# Tuning an antibody Fv against the bacterial UPF0235 protein GSUB_11735

The binder covered a patch of GSUB_11735 built from strands, adjoining loops and part of a helix. The strands offered isoleucine, valine, alanine and leucine side chains, while arginines, a lysine and acidic loop residues added charge. Everything said here about structure or binding came from computation, not from experiment.

Target sequence: MNSALTETQEGVIVAVYVQPRASRDEVVGMHGDALRVRLTAPPVEGAANRRCREFLAKLFGVPKSDVALVSGDKSRHKRLLIRGVDAAAAFERLK

Starting Fv: VH: EVTLKESGPALVKPTQTLTLTCTFSGFSLSTFAVAVGWIRQPPGKALEWLANIWHDDEKYYNPSLKNRLTISKDTSKNQVVLTMTNMDPVDTATYYCARIVLINFDVWGQGTMVTVSS VL: DIQMTQSPSSLSASVGDRVTITCLASEDISKNLAWYQQKPGKAPKLLIYAAKTLQSGVPSRFSGSGSGTDYTLTISSLQPEDFATYYCQQTYTTTRTFGGGTKVEIK

Predicted complex (target, then binder):
Amino acid sequence: MNSALTETQEGVIVAVYVQPRASRDEVVGMHGDALRVRLTAPPVEGAANRRCREFLAKLFGVPKSDVALVSGDKSRHKRLLIRGVDAAAAFERLK
Amino acid sequence: EVTLKESGPALVKPTQTLTLTCTFSGFSLSTFAVAVGWIRQPPGKALEWLANIWHDDEKYYNPSLKNRLTISKDTSKNQVVLTMTNMDPVDTATYYCARIVLINFDVWGQGTMVTVSS
Amino acid sequence: DIQMTQSPSSLSASVGDRVTITCLASEDISKNLAWYQQKPGKAPKLLIYAAKTLQSGVPSRFSGSGSGTDYTLTISSLQPEDFATYYCQQTYTTTRTFGGGTKVEIK
């Protein structure tokens, strides 16, 4: 199972490492135990978080409102809760 | 059963540092995505969030009070400690600690009243 | 910081009334909102999270709704035990912000 995904009673927590100022949103591998994610957002506080939520919602097939920021508002290292999926379903989306 | 209990002085003089301890049972702060936070409430007024400390020692503070607050934990004692420097009469409030699992404050302590007066 | 504005600050109602409390966020919080109930002399109690999900043990007469910046707590038929102060809280950022509270009093 992917080290970036942790099962919880409400869904899956995804650890991400965010790189802003990309030409497109994409998962580009791992950064330690986190998914390395490139985002089109500028490196302005709040913009990367908003884009990260949007990207992960699309990636995991859930509404934006089912994506909650657990930690990392001002850090490239973020943890987000994805409600309504389990770790197996989330892993399938990463293939 | 999950419980949290606040302890500390009932009376503090202006300019002194307040130290509050949250002692909890029924959960561990080493559990993934668990945190303990502090919230205060002046008499007759609204709740004000102060700080959170997470299982991995990540800390978050109310920006308007960041200079005055320090939060720490002792996982082996099931304790979280808040210090608040330079106390003023406007800091008179009931202080609560509460558990977070993932996002929300789902279990609260009973609160402890702290009066700041000369 | 995200500002949370509750209205009204207080209201009077009778048992059986439908009560509506509103909470306005200063920016889109994408349903990352919780509601708490606080009775005099007691700690707050979590009622609703993620804008509309009832916490375990909360009666079904409580409901939450809203999106974007505008959120509502509704009590469909007010009971004697519901006279309390209600707070919203944004959970969009890791630095939480409470609303100013709405006191629900007996008419």

Binder residues carry H: for the heavy chain or L: for the light chain, and residues without a prefix belong to the target. Numbering is sequential along each chain and follows no antibody scheme. Each round mutated the baseline, meaning the best design up to that point.

## The strand face and the loops around it

Round 1 changed H:Glu58 to Leu, H:Leu102 to Phe, H:Ile103 to Glu and L:Tyr92 to Gln, and was predicted to be very damaging. In the baseline, CDR-H3 covered the strand face, with H:Leu102 against Thr8, Glu10, Ile13 and Leu81, and H:Ile103 against Ala68 and Val70. L:Tyr92 rested on Arg53, while H:Glu58 only grazed Ser71 and Gly72. The variant could not be placed reliably on the target. A carboxylate beside nonpolar Ala68 and Val70 was a plausible cause, though it was not tested alone.

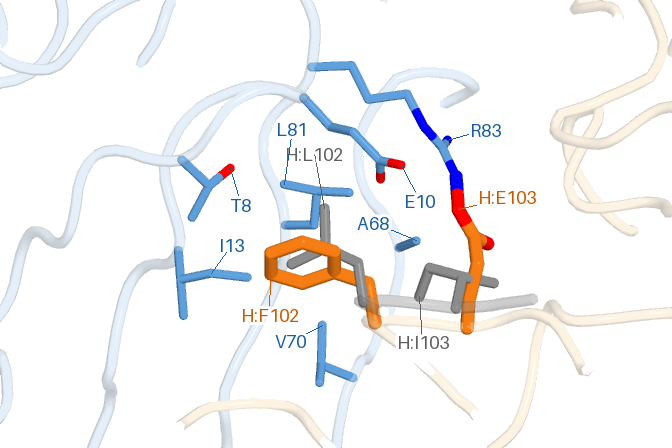
H:Leu102 to Phe and H:Ile103 to Glu near Ile13, Ala68, Val70 and Leu81, with old side chains gray, new ones orange and target residues blue. Throughout, dashed lines are the polar contacts of just the one model drawn; only those that persist from model to model count as bonds in the text.

Round 2 paired H:Phe32 to Lys with L:Asn32 to Leu, and the modelled interaction got much weaker. The CDR-H1 phenylalanine had lain across Thr6, Ile13 and Arg79, whereas the CDR-L1 asparagine had only brushed Arg53, Val67 and Ala68. No dependable binding geometry emerged. Lysine may have suited neither nonpolar Ile13 nor positive Arg79, but the leucine could also have contributed.

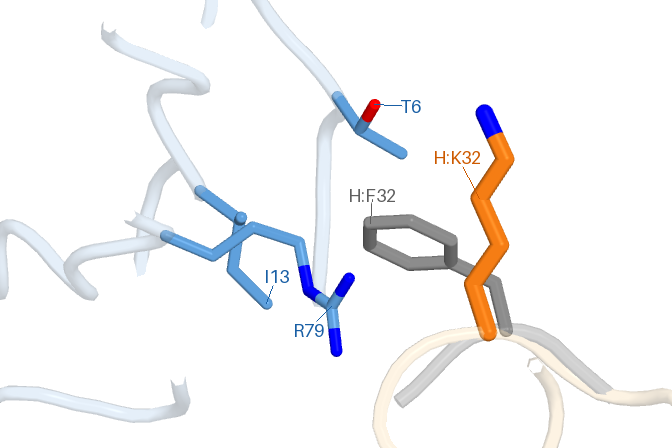
H:Phe32 to Lys, overlaid on the earlier design's pose, beside Thr6, Ile13 and Arg79.

Round 3 combined H:His55 to Gln, H:Ile103 to Leu, L:Lys31 to Arg and L:Tyr92 to Glu, and was far inferior by the score. H:His55 had held no lasting contact, and L:Lys31 had leaned on Ser65. The other mutations altered the side chains facing Ala68, Val70 and Arg53. With the variant's placement uncertain, the cause stayed open. Offering Arg53 an acid in place of a ring was evidently not enough to sustain this combination.

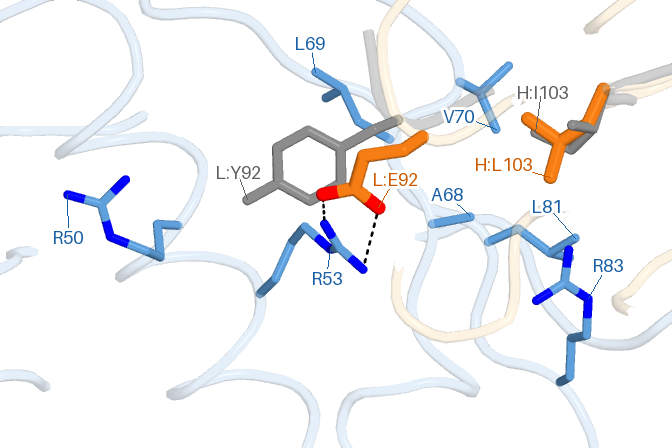
H:Ile103 to Leu and L:Tyr92 to Glu, with Arg50, Arg53, Ala68 and Val70.

Round 4 took H:Phe32 to Gln, H:Asp56 to Glu, L:Lys31 to His and L:Thr95 to Lys, leaving the Fv much less likely to bind, by the model. H:Asp56 in CDR-H2 had formed a salt bridge with Arg79, which H:Phe32 also touched. The light-chain residues had met Ser65 and, faintly, Asp73. No trustworthy complex resulted. Removing the ring while lengthening the acid might have disturbed the fit around Arg79.

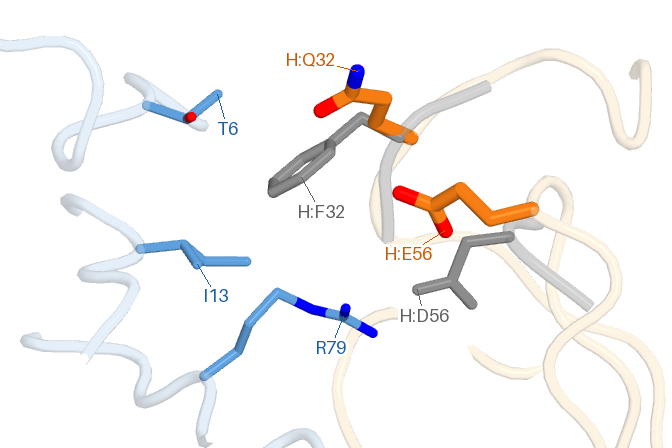
H:Phe32 to Gln and H:Asp56 to Glu, overlaid on the earlier design's pose, with Thr6, Ile13 and Arg79.

Round 5 changed H:His55 to Tyr, H:Ile103 to Val, L:Ser30 to Asp and L:Asn32 to Gln, and was predicted to be advantageous. H:Tyr55 hydrogen-bonded to Arg79, where histidine had found no steady partner. In CDR-L1, serine had only skimmed Lys64 and Ser65, but L:Asp30 settled against both and formed salt bridges with Arg53 and Lys64. L:Gln32, one methylene longer than asparagine, hydrogen-bonded to the backbone of Ser65 and lay against Ala68.

The smaller H:Val103 gave up the isoleucine's packing and only grazed Ala68, Leu81 and Arg83. The new polar contacts probably outweighed that loss, although no single mutation could be credited. All four entered the baseline.

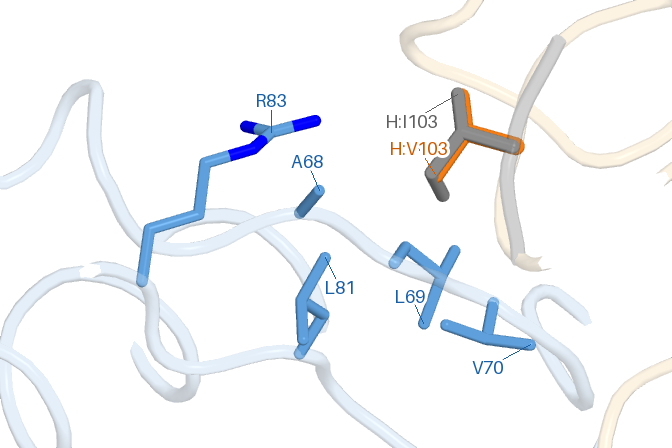
H:Ile103 to Val among Ala68, Leu69, Val70, Leu81 and Arg83.

## The light-chain side, from Ser65 to Asp73

Round 6 introduced H:Val101 to Thr, H:Val103 to Phe, L:Gln32 to Leu and L:Thr94 to Ser, and the modelled interaction became far weaker. Both valines had made only glancing contacts, while L:Thr94 in CDR-L3 had fitted against Ser71 and hydrogen-bonded to Asp73. The variant had no reliable orientation. A leucine side chain could not have replaced the glutamine's bond to Ser65, and phenylalanine may have crowded the strand face.

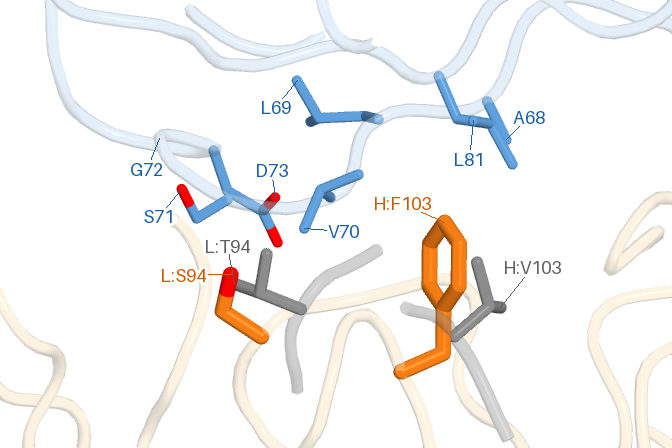
L:Thr94 to Ser and H:Val103 to Phe along the target stretch from Ala68 to Asp73.

In round 7, H:Phe32 to Lys with L:Gln32 to Ser was predicted to be severely damaging. The ring had covered Thr6 and Ile13, and the glutamine had reached Ser65 and Ala68. The new contacts could not be determined. Serine was perhaps too short for that reach. Lysine at H:32 had now appeared in two heavy losses, which cast suspicion on it without isolating it.

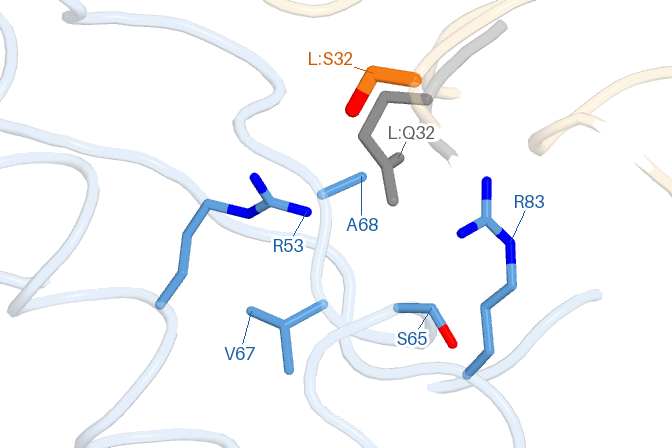
L:Gln32 to Ser near Arg53, Ser65, Val67 and Ala68.

Round 8 tested L:Thr95 to Arg alone, and it was inferior by the score. The threonine had lacked a stable contact. Arginine formed salt bridges with Glu45 and Asp73, and H:Val103 gained packing against Val70, but the new positive charge also sat close to Lys74. Repulsion, or the cost of desolvating and ordering a long side chain, may have exceeded the gains. Added salt bridges did not guarantee a better design.

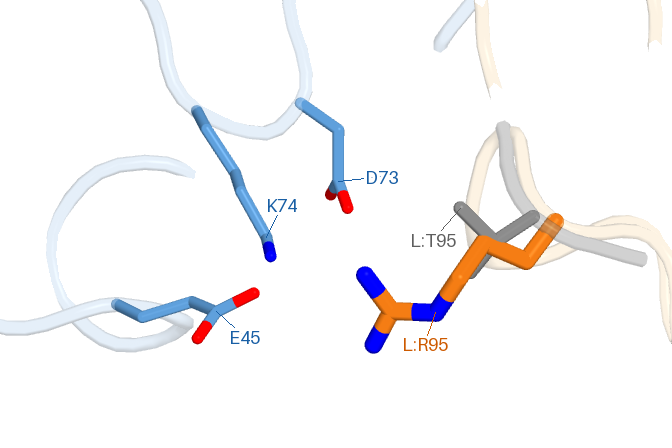
L:Thr95 to Arg with Glu45, Asp73 and Lys74.

Round 9 changed H:Tyr55 to Gln, L:Glu27 to Asp, L:Lys31 to His and L:Tyr49 to Thr, making binding less likely, by the model. H:55 lost its hydrogen bond to Arg79. L:27 lost its salt bridge to Arg50, presumably because aspartate had the same charge but less reach. L:His31 still lay against Ser65, and the framework position L:49 gave up only faint contacts with Glu10 and Arg83. The lost links to Arg79 and Arg50 were the likeliest explanation.

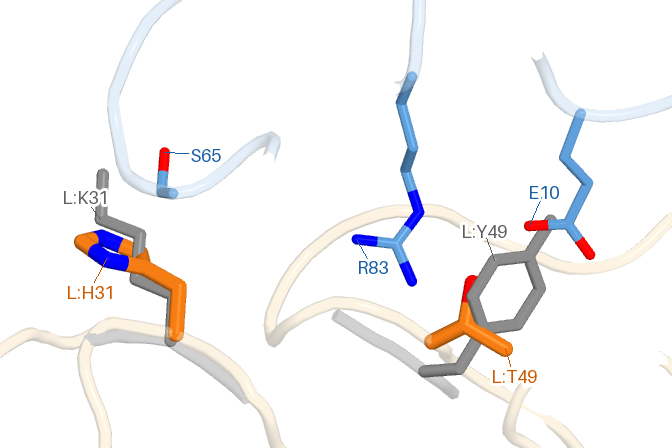
L:Lys31 to His and L:Tyr49 to Thr, with Glu10, Ser65 and Arg83.

Round 10 made the single mutation L:Thr94 to Gln, and the modelled interaction got much weaker. Threonine had nestled against Ser71 and Asp73 and hydrogen-bonded to the latter. Glutamine still touched Asp73, bonding to it through the binder's backbone, and found a hydrogen bond to the backbone of Val70. However, the Ser71 packing and the side-chain bond to Asp73 were gone. This suggested that the target loop preferred a compact side chain with a well-placed hydroxyl.

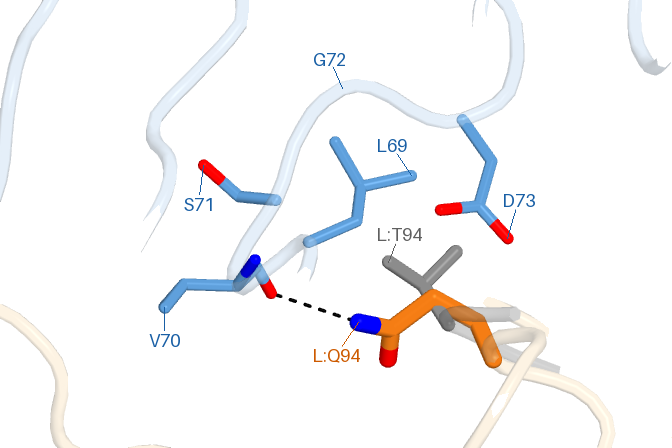
L:Thr94 to Gln beside Leu69, Val70, Ser71, Gly72 and Asp73.

## The basic residues Arg79, Arg53 and Lys64

Round 11 made the single mutation H:Tyr55 to Asp, and the modelled interaction got stronger. The tyrosine's hydrogen bond to Arg79 became a salt bridge, next to the acidic H:Asp56. Charge complementarity was the natural reading: histidine and glutamine had shown no steady hold on this arginine, tyrosine had offered a neutral partner, and aspartate offered an opposite charge. H:Asp55 was carried forward.

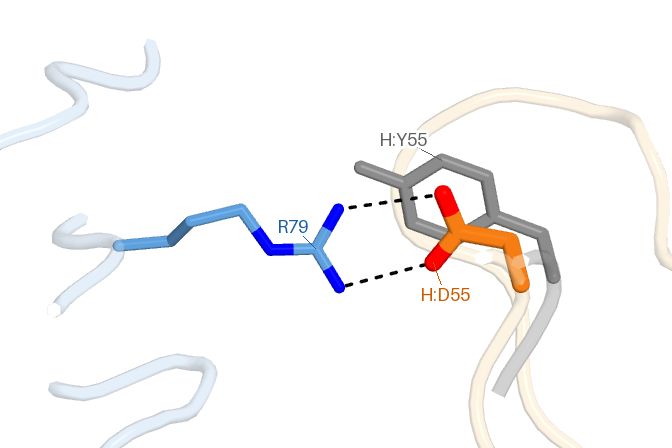
H:Tyr55 to Asp beside Arg79.

In round 12, L:Asp30 to Asn with L:Ala50 to Met was far inferior by the score. Asparagine hydrogen-bonded to the backbones of Lys64 and Val67, but the salt bridge to Arg53 disappeared. The CDR-L2 methionine pressed against Arg83, which alanine had scarcely reached. Elsewhere, H:Val103 met Val70, L:Tyr49 bonded to Glu10 and L:Thr53 bonded to Arg83, while H:Leu102 left Thr8 and L:Gln32 lost its bond to Ser65. The missing charge, the added bulk or both may have shifted the Fv into a poorer fit.

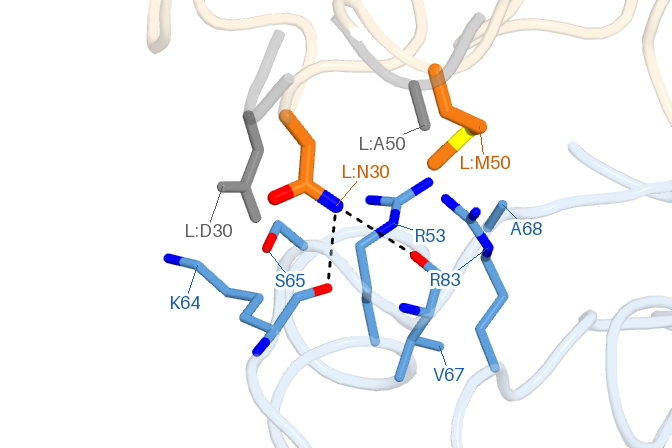
L:Asp30 to Asn and L:Ala50 to Met, with Arg53, Lys64, Ser65, Val67 and Arg83.

Round 13 combined H:Leu102 to Gly, L:Asp30 to Tyr, L:Tyr49 to Gly and L:Tyr92 to Phe, and was predicted to be highly damaging. It removed the leucine that covered Ile13 and Leu81, the acid paired with Arg53, the marginal ring near Glu10 and Arg83, and the hydroxyl of the ring on Arg53. No convincing complex was obtained. The first two losses seemed the most costly, but their effects could not be separated.

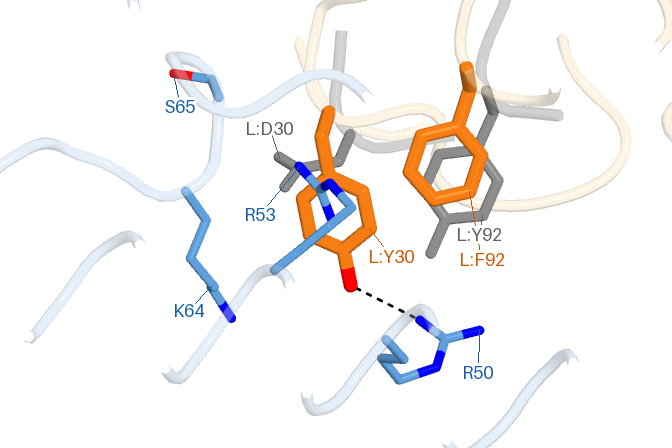
L:Asp30 to Tyr and L:Tyr92 to Phe near Arg50, Arg53, Lys64 and Ser65.

## Around Ile13 and the turn after Ser71

Round 14 changed H:Phe32 to Trp, H:Leu102 to Trp, L:Lys31 to Leu and L:Thr93 to Tyr, and the design was less likely to bind, by the model. Each new residue kept its predecessor's partners: both tryptophans still reached Ile13 and its neighbours, L:Leu31 met Ser65, and L:Tyr93 grazed Asp73. Only the packing of L:Tyr92 against Arg53 was lost. The contacts explained little here, beyond showing that larger rings gained no new partners.

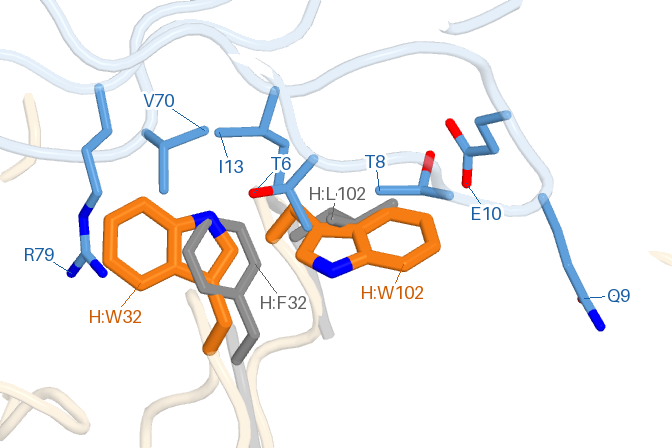
H:Leu102 to Trp and H:Phe32 to Trp, with Thr6, Thr8, Glu10, Ile13 and Arg79.

Round 15 tested L:Thr93 to His, which was predicted to be tolerated, leaving the score about level. Both side chains only brushed Asp73, so this CDR-L3 position probably contributed little. The baseline kept its threonine.

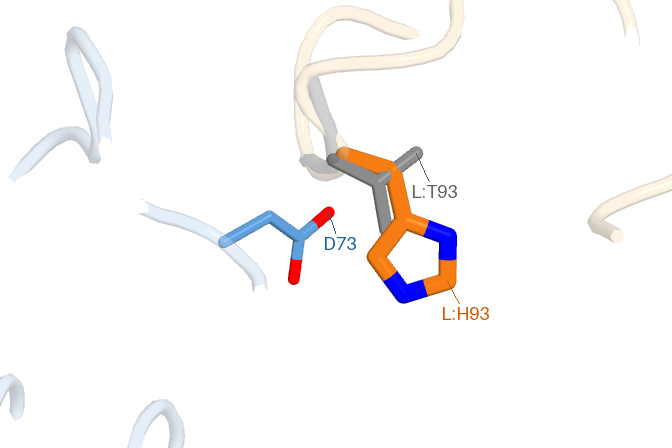
L:Thr93 to His beside Asp73.

Round 16 paired H:Phe32 to Ile with H:Trp54 to Leu, and was superior by the score. Isoleucine kept the contact with Thr6 but gave up Ile13 and Arg79. In CDR-H2, leucine lay against Ser71, whereas tryptophan had lain against Val70. H:Asp56 also gained packing against Arg79. Smaller nonpolar side chains may have let the acidic loop settle closer to that arginine, though neither mutation was tested alone. Both were kept.

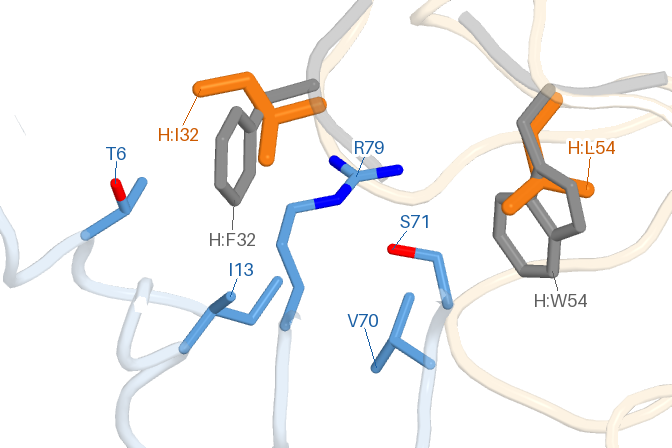
H:Phe32 to Ile and H:Trp54 to Leu, with Thr6, Ile13, Val70, Ser71 and Arg79.

## The interface as a whole

The round 16 design was the best overall and was far superior to the start by the score, with a confidently predicted interface. It carried H:Phe32 to Ile, H:Trp54 to Leu, H:His55 to Asp, H:Ile103 to Val, L:Ser30 to Asp and L:Asn32 to Gln.

Final Fv: VH: EVTLKESGPALVKPTQTLTLTCTFSGFSLSTIAVAVGWIRQPPGKALEWLANILDDDEKYYNPSLKNRLTISKDTSKNQVVLTMTNMDPVDTATYYCARIVLVNFDVWGQGTMVTVSS VL: DIQMTQSPSSLSASVGDRVTITCLASEDIDKQLAWYQQKPGKAPKLLIYAAKTLQSGVPSRFSGSGSGTDYTLTISSLQPEDFATYYCQQTYTTTRTFGGGTKVEIK

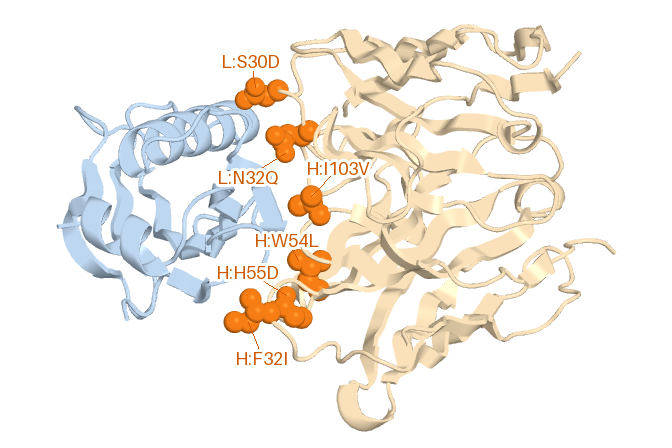
The whole final complex, with the target pale blue, the binder pale orange and the side chains that differ from the start as orange spheres.

The predictions favored acids facing the target's basic residues. H:Asp55 and H:Asp56 paired with Arg79, and L:Glu27 reached Arg50. L:Asp30 lay against Lys64 and Ser65, although its earlier salt bridges were absent from the final model. On the strand face, the favored side chains were aliphatic and of moderate size: H:Leu102 over Ile13 and Leu81, H:Ile32 on Thr6 and H:Leu54 on Ser71. The light chain added L:Gln32 bonded to the Ser65 backbone, L:Tyr92 against Arg50 and Arg53, and compact L:Thr94 bonded to Asp73.

Single mutations gave the firmest guidance, favoring aspartate over tyrosine at H:55, threonine over glutamine at L:94 and threonine over arginine at L:95. More tentatively, the combined mutations argued against lysine or glutamine at H:32, glycine or large rings at H:102, charge or a ring at H:103, removing the acid at L:30, and replacing L:Gln32 or L:Tyr92.